# Mutational analysis of a minibinder against 3-hydroxybutyryl-CoA dehydratase

The target is 3-hydroxybutyryl-CoA dehydratase from Pseudomonadota, possibly a single domain of it: MEKSFITDDLRKRVGSELGRAEYEIEKGRIRSLADATLDDNPLYQDGEVARGSRYGGMIAPPAIVWPIIPPQMDWYVTQYDFPLKRLLNAGFEQELFEPVRPGDRLTGVVTLAELEEKEGRIGHMVFFHFDVVWTNQRDQKVMSLRQSFIKY

The starting binder has 63 residues: MKIRVETDNGANGHIMIKAMHIEARPFLTGEDTGDVYTADYVVPIDPDDPDETTTVRVTIEPD

Backbone model:
Amino acid sequence: MEKSFITDDLRKRVGSELGRAEYEIEKGRIRSLADATLDDNPLYQDGEVARGSRYGGMIAPPAIVWPIIPPQMDWYVTQYDFPLKRLLNAGFEQELFEPVRPGDRLTGVVTLAELEEKEGRIGHMVFFHFDVVWTNQRDQKVMSLRQSFIKY
Amino acid sequence: MKIRVETDNGANGHIMIKAMHIEARPFLTGEDTGDVYTADYVVPIDPDDPDETTTVRVTIEPD
């Protein structure tokens, strides 16, 4: 295809905040994620290893925010009427800053960061790149994430 | 620390999260070498075609 599937209206949304999500992190959530991923790291347990660590206590795994998909990103991924109907998860890039601890309240700010159009093995593709920046209740950044999806 | 999880043919998000947790663990516990680390996983993506696979690549860039 010689014409772009990225319309002017869609391109104008690039760089804009799509919305926000807020979640409270509990010990049970941390344990559930660790168990579901078969991750026995003692840092994810409320015990003496975590208390003696450089973190001074239990922390959450890197994926703690993944079950918390902001609704505004999910809408673009699953509901938005786009000409290319097939979807692939193209991966992500995640940076860790302050640790996430039981009792933290996290706010995630979602941006449509970038759109790309490419030809590849599976044909014509449009990449949707979303940024989510997570901060805690003290305005400290805990994580930034770029999640990428391909529509094809 | 920066974690990049890439795929050349798409992959289930759950698989990518598991790969990230496995490879990130030494960096969280302080048992890493301090170098950039990359690991590849070849994963089937079609239950009806075992030859259809994707590569999930995890790259850890320490601080």

The binder's first strand pairs with the target strand spanning L88 to L96. Its first helix lies against target P62, A63, W66 and F92 and reaches the loops carrying D40, N41, R54 and Y55. All structures and binding outcomes here are computed, not measured. Each design mutates the baseline, meaning the best design up to that point.

(1) The first design combines T7M in the strand with I17F, H21M and F27Y in the helix. T7 rests on target A90, I17 on A63 and W66, and H21 against L33 and P61 to A63, hydrogen-bonding to the A63 backbone; F27 bonds to target R54 through its own backbone. Carrying these mutations, the binder is predicted to interact more weakly than the baseline. M7 only grazes the target, F17 loses target A63, and M21 gains target Y44 but forfeits the hydrogen bond. No single loss can be blamed.

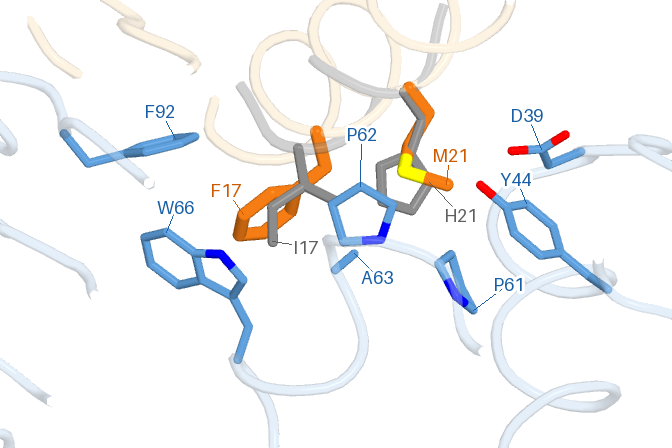
H21M and I17F near target Y44, P62, A63 and W66, with old side chains in gray, new ones in orange and target residues in blue. In every panel, a dashed line is a polar contact in that particular model; the text counts only contacts that most of the models share.

(2) N9D puts a negative charge on a loop residue that brushes target L88 and I122. The variant seems, in the model, to bind far less strongly than the baseline. No reliable pose emerges, and such faint original contacts do not explain why.

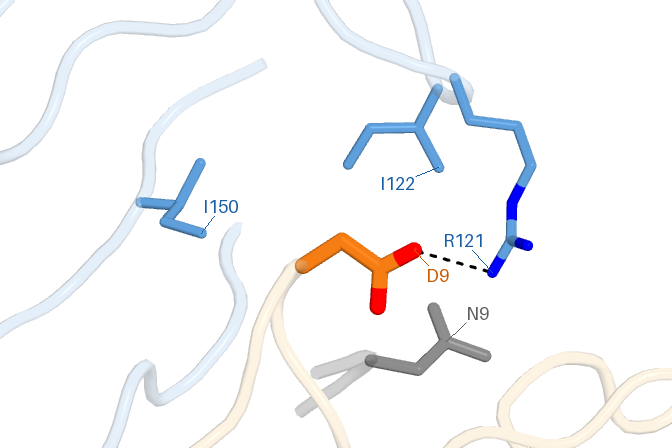
N9D with target R121, I122 and I150.

(3) K2R changes a strand lysine that lies against target E93. The variant is predicted to be about as good a binder as the baseline, which stands. R2 forms salt bridges with target E93 and E95, but exposed ion pairs often yield little once the cost of shedding water is paid.

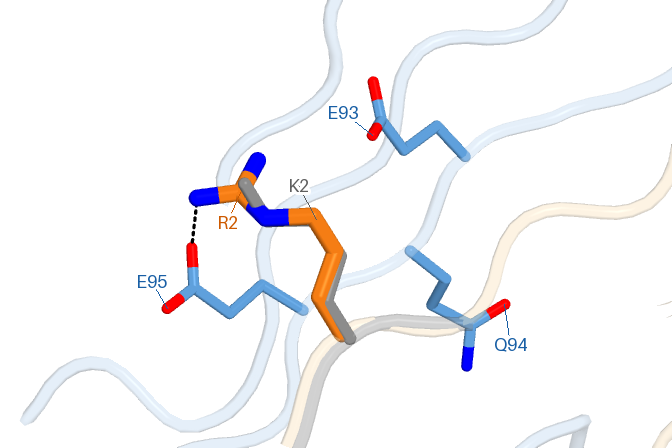
K2R beside target E93, Q94 and E95.

(4) Y37H alters a residue in the binder's second strand with no steady target contact. The prediction is a better binder, and it becomes the baseline. The histidine makes no steady contact either, so any benefit is presumably indirect.

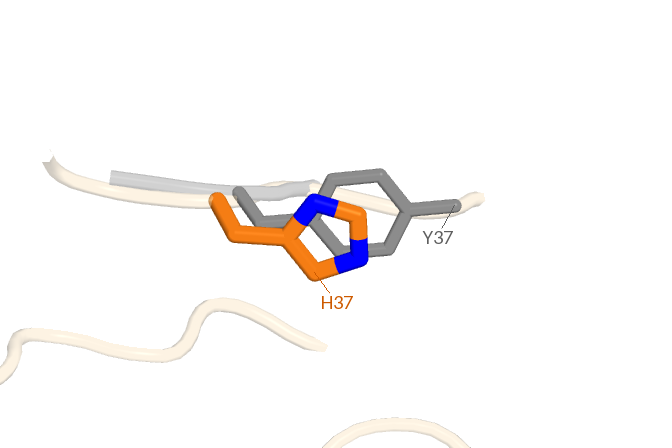
Y37H, with no target residue near enough to draw.

(5) L28K replaces a helix leucine that packs against target P62 and hydrogen-bonds through its backbone to R54 and Y55. With this mutation, the modelled interaction is far weaker than the baseline's. No dependable pose is found, probably because a charged side chain suits the nonpolar proline ring poorly.

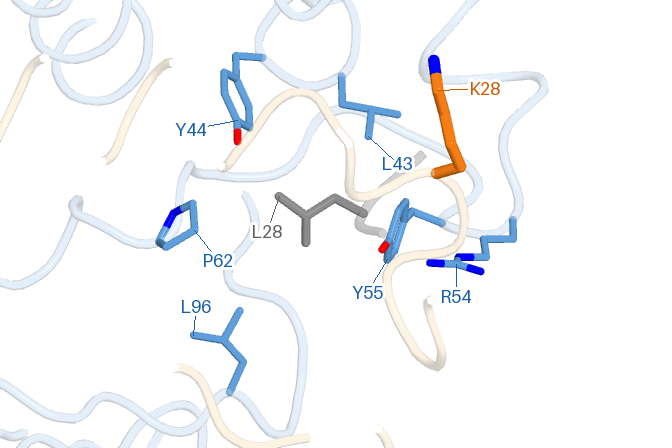
L28K laid onto the earlier design's pose, among target L43, Y44, R54, Y55 and P62.

(6) N9D and A11V in the loop accompany K18M in the helix. The original residues only skim the target: N9 at L88, A11 at N89, and K18 at T37 and L38. This variant appears, by computation, to bind about as strongly as the baseline and is not kept. M18 settles onto target T37 and L38, while binder T7 loses target A90, so gains and losses may cancel. Aspartate at position 9 is evidently tolerable in this setting.

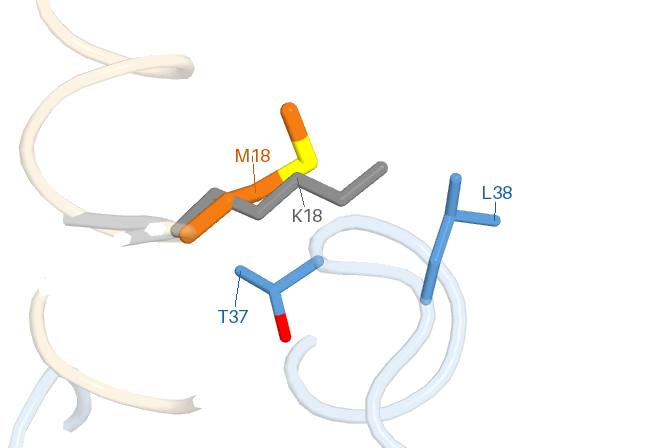
K18M beside target T37 and L38.

(7) R4T shortens a strand residue that forms a salt bridge with target E93. The variant is predicted to be a better binder and is carried forward. T4 packs against E93 instead, while binder I17 shifts from target A63 to F92 and binder M20 gains target Q94. Threonine favors strand geometry, which may be worth more than the ion pair.

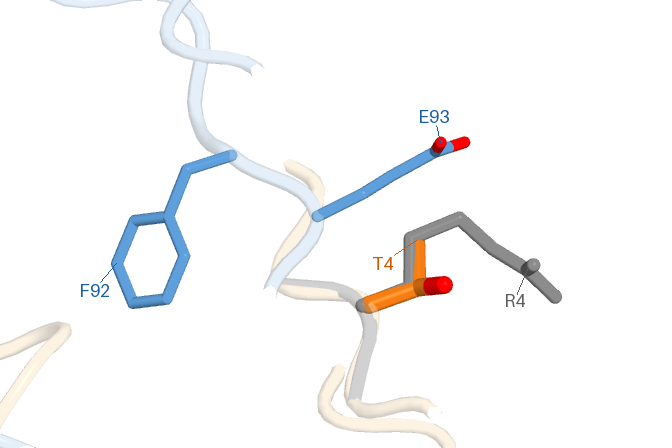
R4T with target F92 and E93.

(8) M1F, M20T and F27Y are introduced together. M1 pairs with and packs against target L96, M20 sits among target P62, A63, F92 and Q94, and F27 makes its backbone bond to target R54. The computed outcome is a far worse binder, with no trustworthy pose. A small polar threonine plausibly underfills the space M20 occupies, although the mutations cannot be separated.

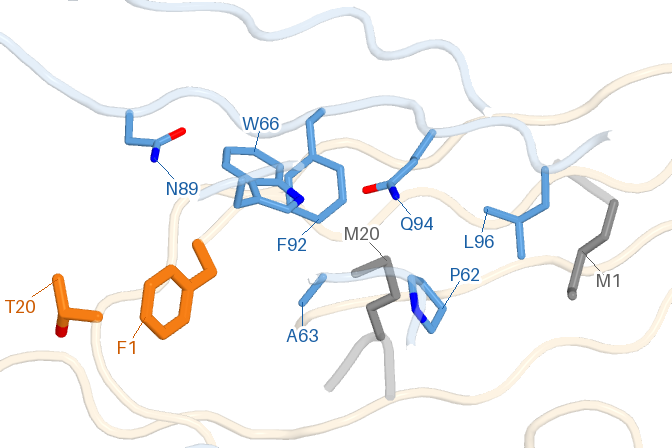
M1F and M20T laid onto the earlier design's pose, near target P62, A63, F92, Q94 and L96.

(9) M1V changes only the terminal methionine that lies on target L96. Carrying it, the binder is expected to interact more weakly than the baseline. The backbone hydrogen bond survives but the packing does not, suggesting that valine is too short to reach the leucine.

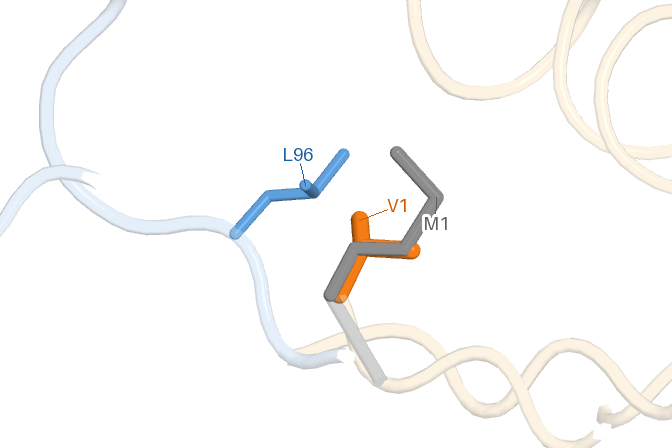
M1V next to target L96.

(10) M1I is combined with G10W and H21W. M1 covers target L96, loop residue G10 grazes target L88 and N89, and H21 lies against target P61 to A63, with hydrogen bonds to D39 and the A63 backbone. In the model, this variant seems to bind far less strongly than the baseline. It has no credible pose; either bulky tryptophan could crowd the interface, and isoleucine may share valine's poor reach.

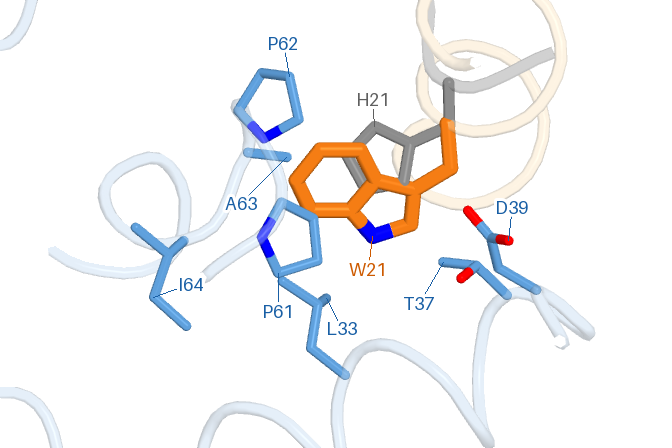
H21W among target T37, D39, P61, P62 and A63.

(11) I3M, R25H and G30Q span strand, helix and loop. I3 pairs with target Q94 and packs on L96, R25 forms a salt bridge with target D40 and touches N41, and G30 lies at the edge of target R54. The variant is predicted to be a far worse binder than the baseline. Its placement is unresolved. A shorter, mostly neutral histidine would struggle to keep the salt bridge, but the other mutations may matter equally.

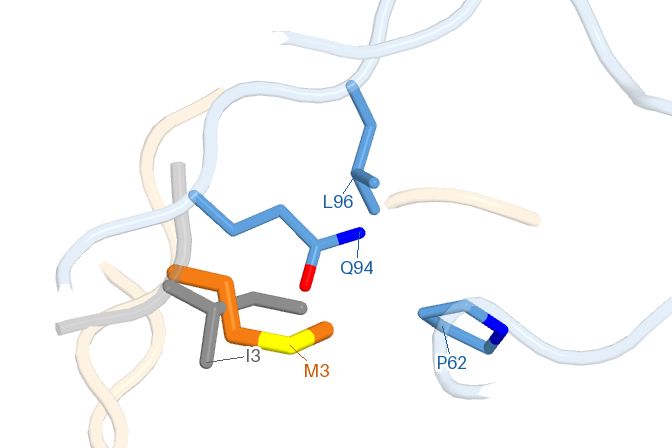
I3M near target P62, Q94 and L96.

(12) F27D replaces a helix residue whose only target contact is a backbone hydrogen bond to R54. The forecast is a far worse binder, for which no convincing pose is obtained. Aspartate could make the same backbone bond, so the ring may instead support the binder's own fold.

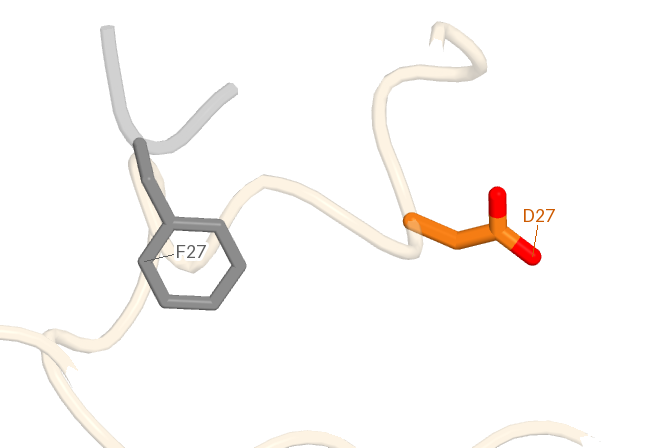
F27D laid onto the earlier design's pose, with no target residue near enough to draw.

(13) This design joins T7P, N9D, K18M and D35E. T7 rests on target A90, N9 now hydrogen-bonds to target R121, K18 skims target T37 and L38, and loop residue D35 has no steady contact. With all four, the predicted interaction is stronger, and they enter the baseline. P7 covers target A90 and G91, D9 forms a salt bridge with target R121, and M18 packs on target L38; E35 stays clear. The added packing and charge pairing may both help, but neither is isolated, and N9D alone fared badly in design 2.

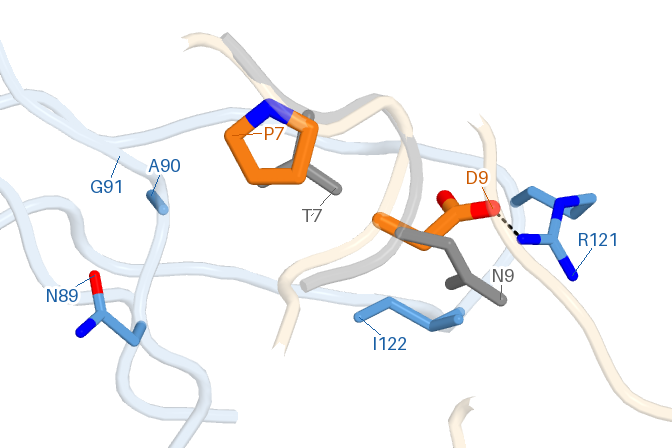
T7P and N9D with target N89, A90, G91, R121 and I122.

(14) T29N changes a helix residue in faint contact with target N41 and L43. The variant seems, as modelled, to bind about as strongly as the baseline, which is retained. N29 hydrogen-bonds to N41 and packs on L43, but binder K2 loses target E95, possibly offsetting the gain.

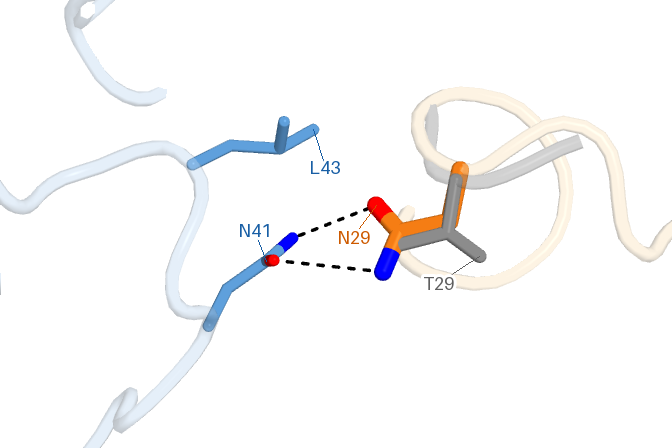
T29N beside target N41 and L43.

(15) D8L makes a loop residue hydrophobic where there is no steady target contact. The variant is predicted to be a worse binder than the baseline. L8 finds no partner, and neighboring D9 loses its salt bridge with target R121, which suggests that D8 helps position the loop.

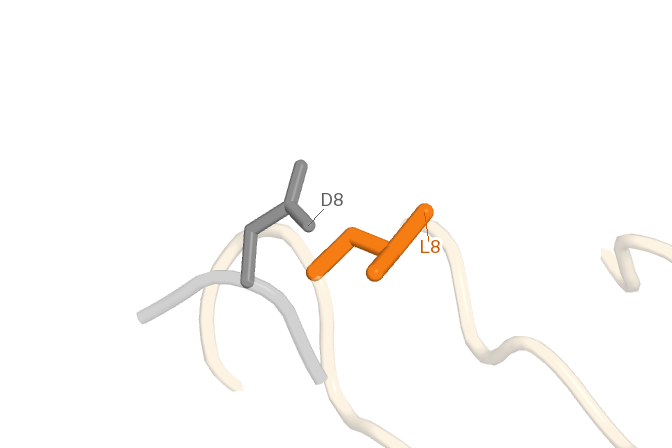
D8L, with no target residue near enough to draw.

(16) H21T, T29N and I45R are made together. H21 packs against target T37, D39 and P61 to A63, hydrogen-bonding to T37, D39 and the A63 backbone. T29 brushes target N41 and L43, and loop residue I45 has no steady contact. The computed result is a better binder, which becomes the baseline. T21 keeps only packing on target D39, N29 repeats its contacts from design 14, and R45 just reaches target L88. Since T29N alone was neutral, the gain probably involves another mutation or the combination. The contacts do not explain it, but they show that the histidine's network is dispensable here.

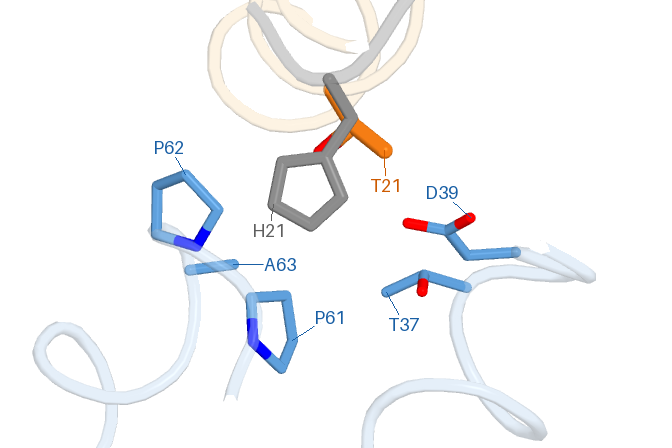
H21T among target T37, D39, P61, P62 and A63.

(17) M16I places a branched side chain where the helix lies on target N89 and G91. Carrying it, the binder is predicted to interact far more weakly than the baseline. I16 trades G91 for F92, and despite a new salt bridge from binder R25 to target D39, binder T4, I17 and M20 lose target E93, F92 and Q94, respectively. Flexible methionine probably fits over the glycine in a way isoleucine cannot.

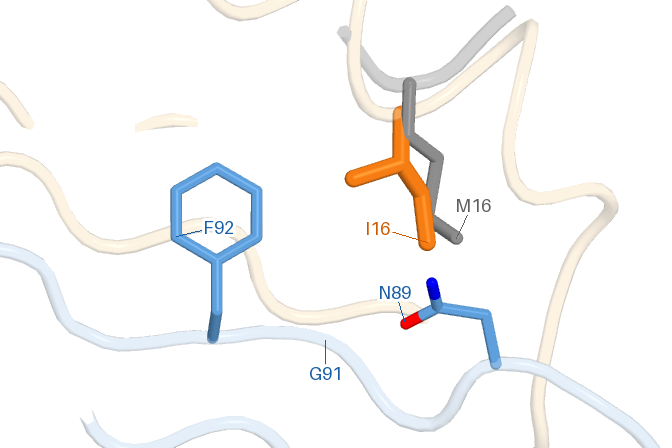
M16I against target N89, G91 and F92.

(18) M1E substitutes an acid for the methionine on target L96. The variant seems, by prediction, to bind far less strongly than the baseline. No reliable pose remains. Glutamate is a poor partner for leucine and may also be repelled by nearby target E95.

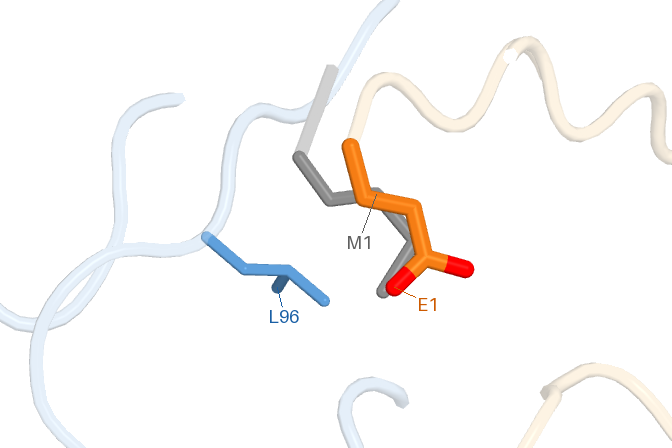
M1E next to target L96.

The best design overall is design 16, which carries R4T, T7P, N9D, K18M, H21T, T29N, D35E, Y37H and I45R. It has a confidently modelled interface and is predicted to bind far better than the starting binder: MKITVEPDDGANGHIMIMAMTIEARPFLNGEDTGEVHTADYVVPRDPDDPDETTTVRVTIEPD

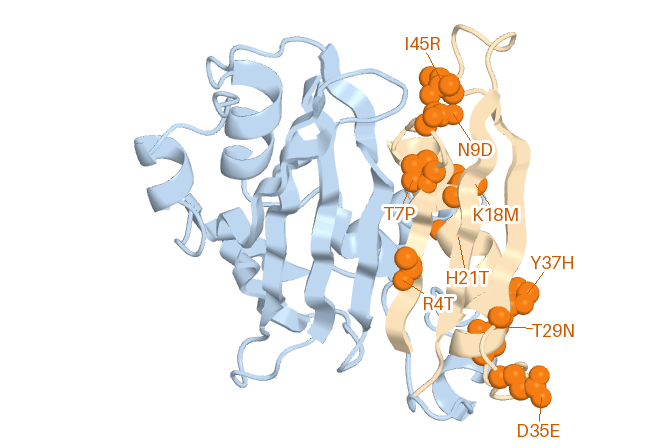
The final complex, with the target in pale blue, the binder in pale orange and side chains that differ from the start as orange spheres.

The predictions favor a binder that pairs its backbone with target F92, Q94 and L96 through V5, I3 and M1, and lays nonpolar helix side chains alongside. Single mutations support a long, flexible hydrophobic residue at binder position 1 against target L96, methionine at 16 over target G91, leucine at 28 against target P62, and phenylalanine over aspartate at 27. Binder I17 and M20 cover target W66, F92, P62 and A63, although neither was changed alone.

Around this core, the models prefer threonine to arginine at binder position 4 and histidine to tyrosine at 37. Binder P7, D9, M18, T21 and N29 succeed only as parts of combinations. The favored design pairs binder D9 with target R121 and binder R25 with target D40, yet extra salt bridges or hydrogen bonds do not by themselves ensure a predicted gain. The changes to avoid are lysine at binder position 28, acids at 1 or 27, beta-branched residues at 1 or 16, and leucine in place of D8.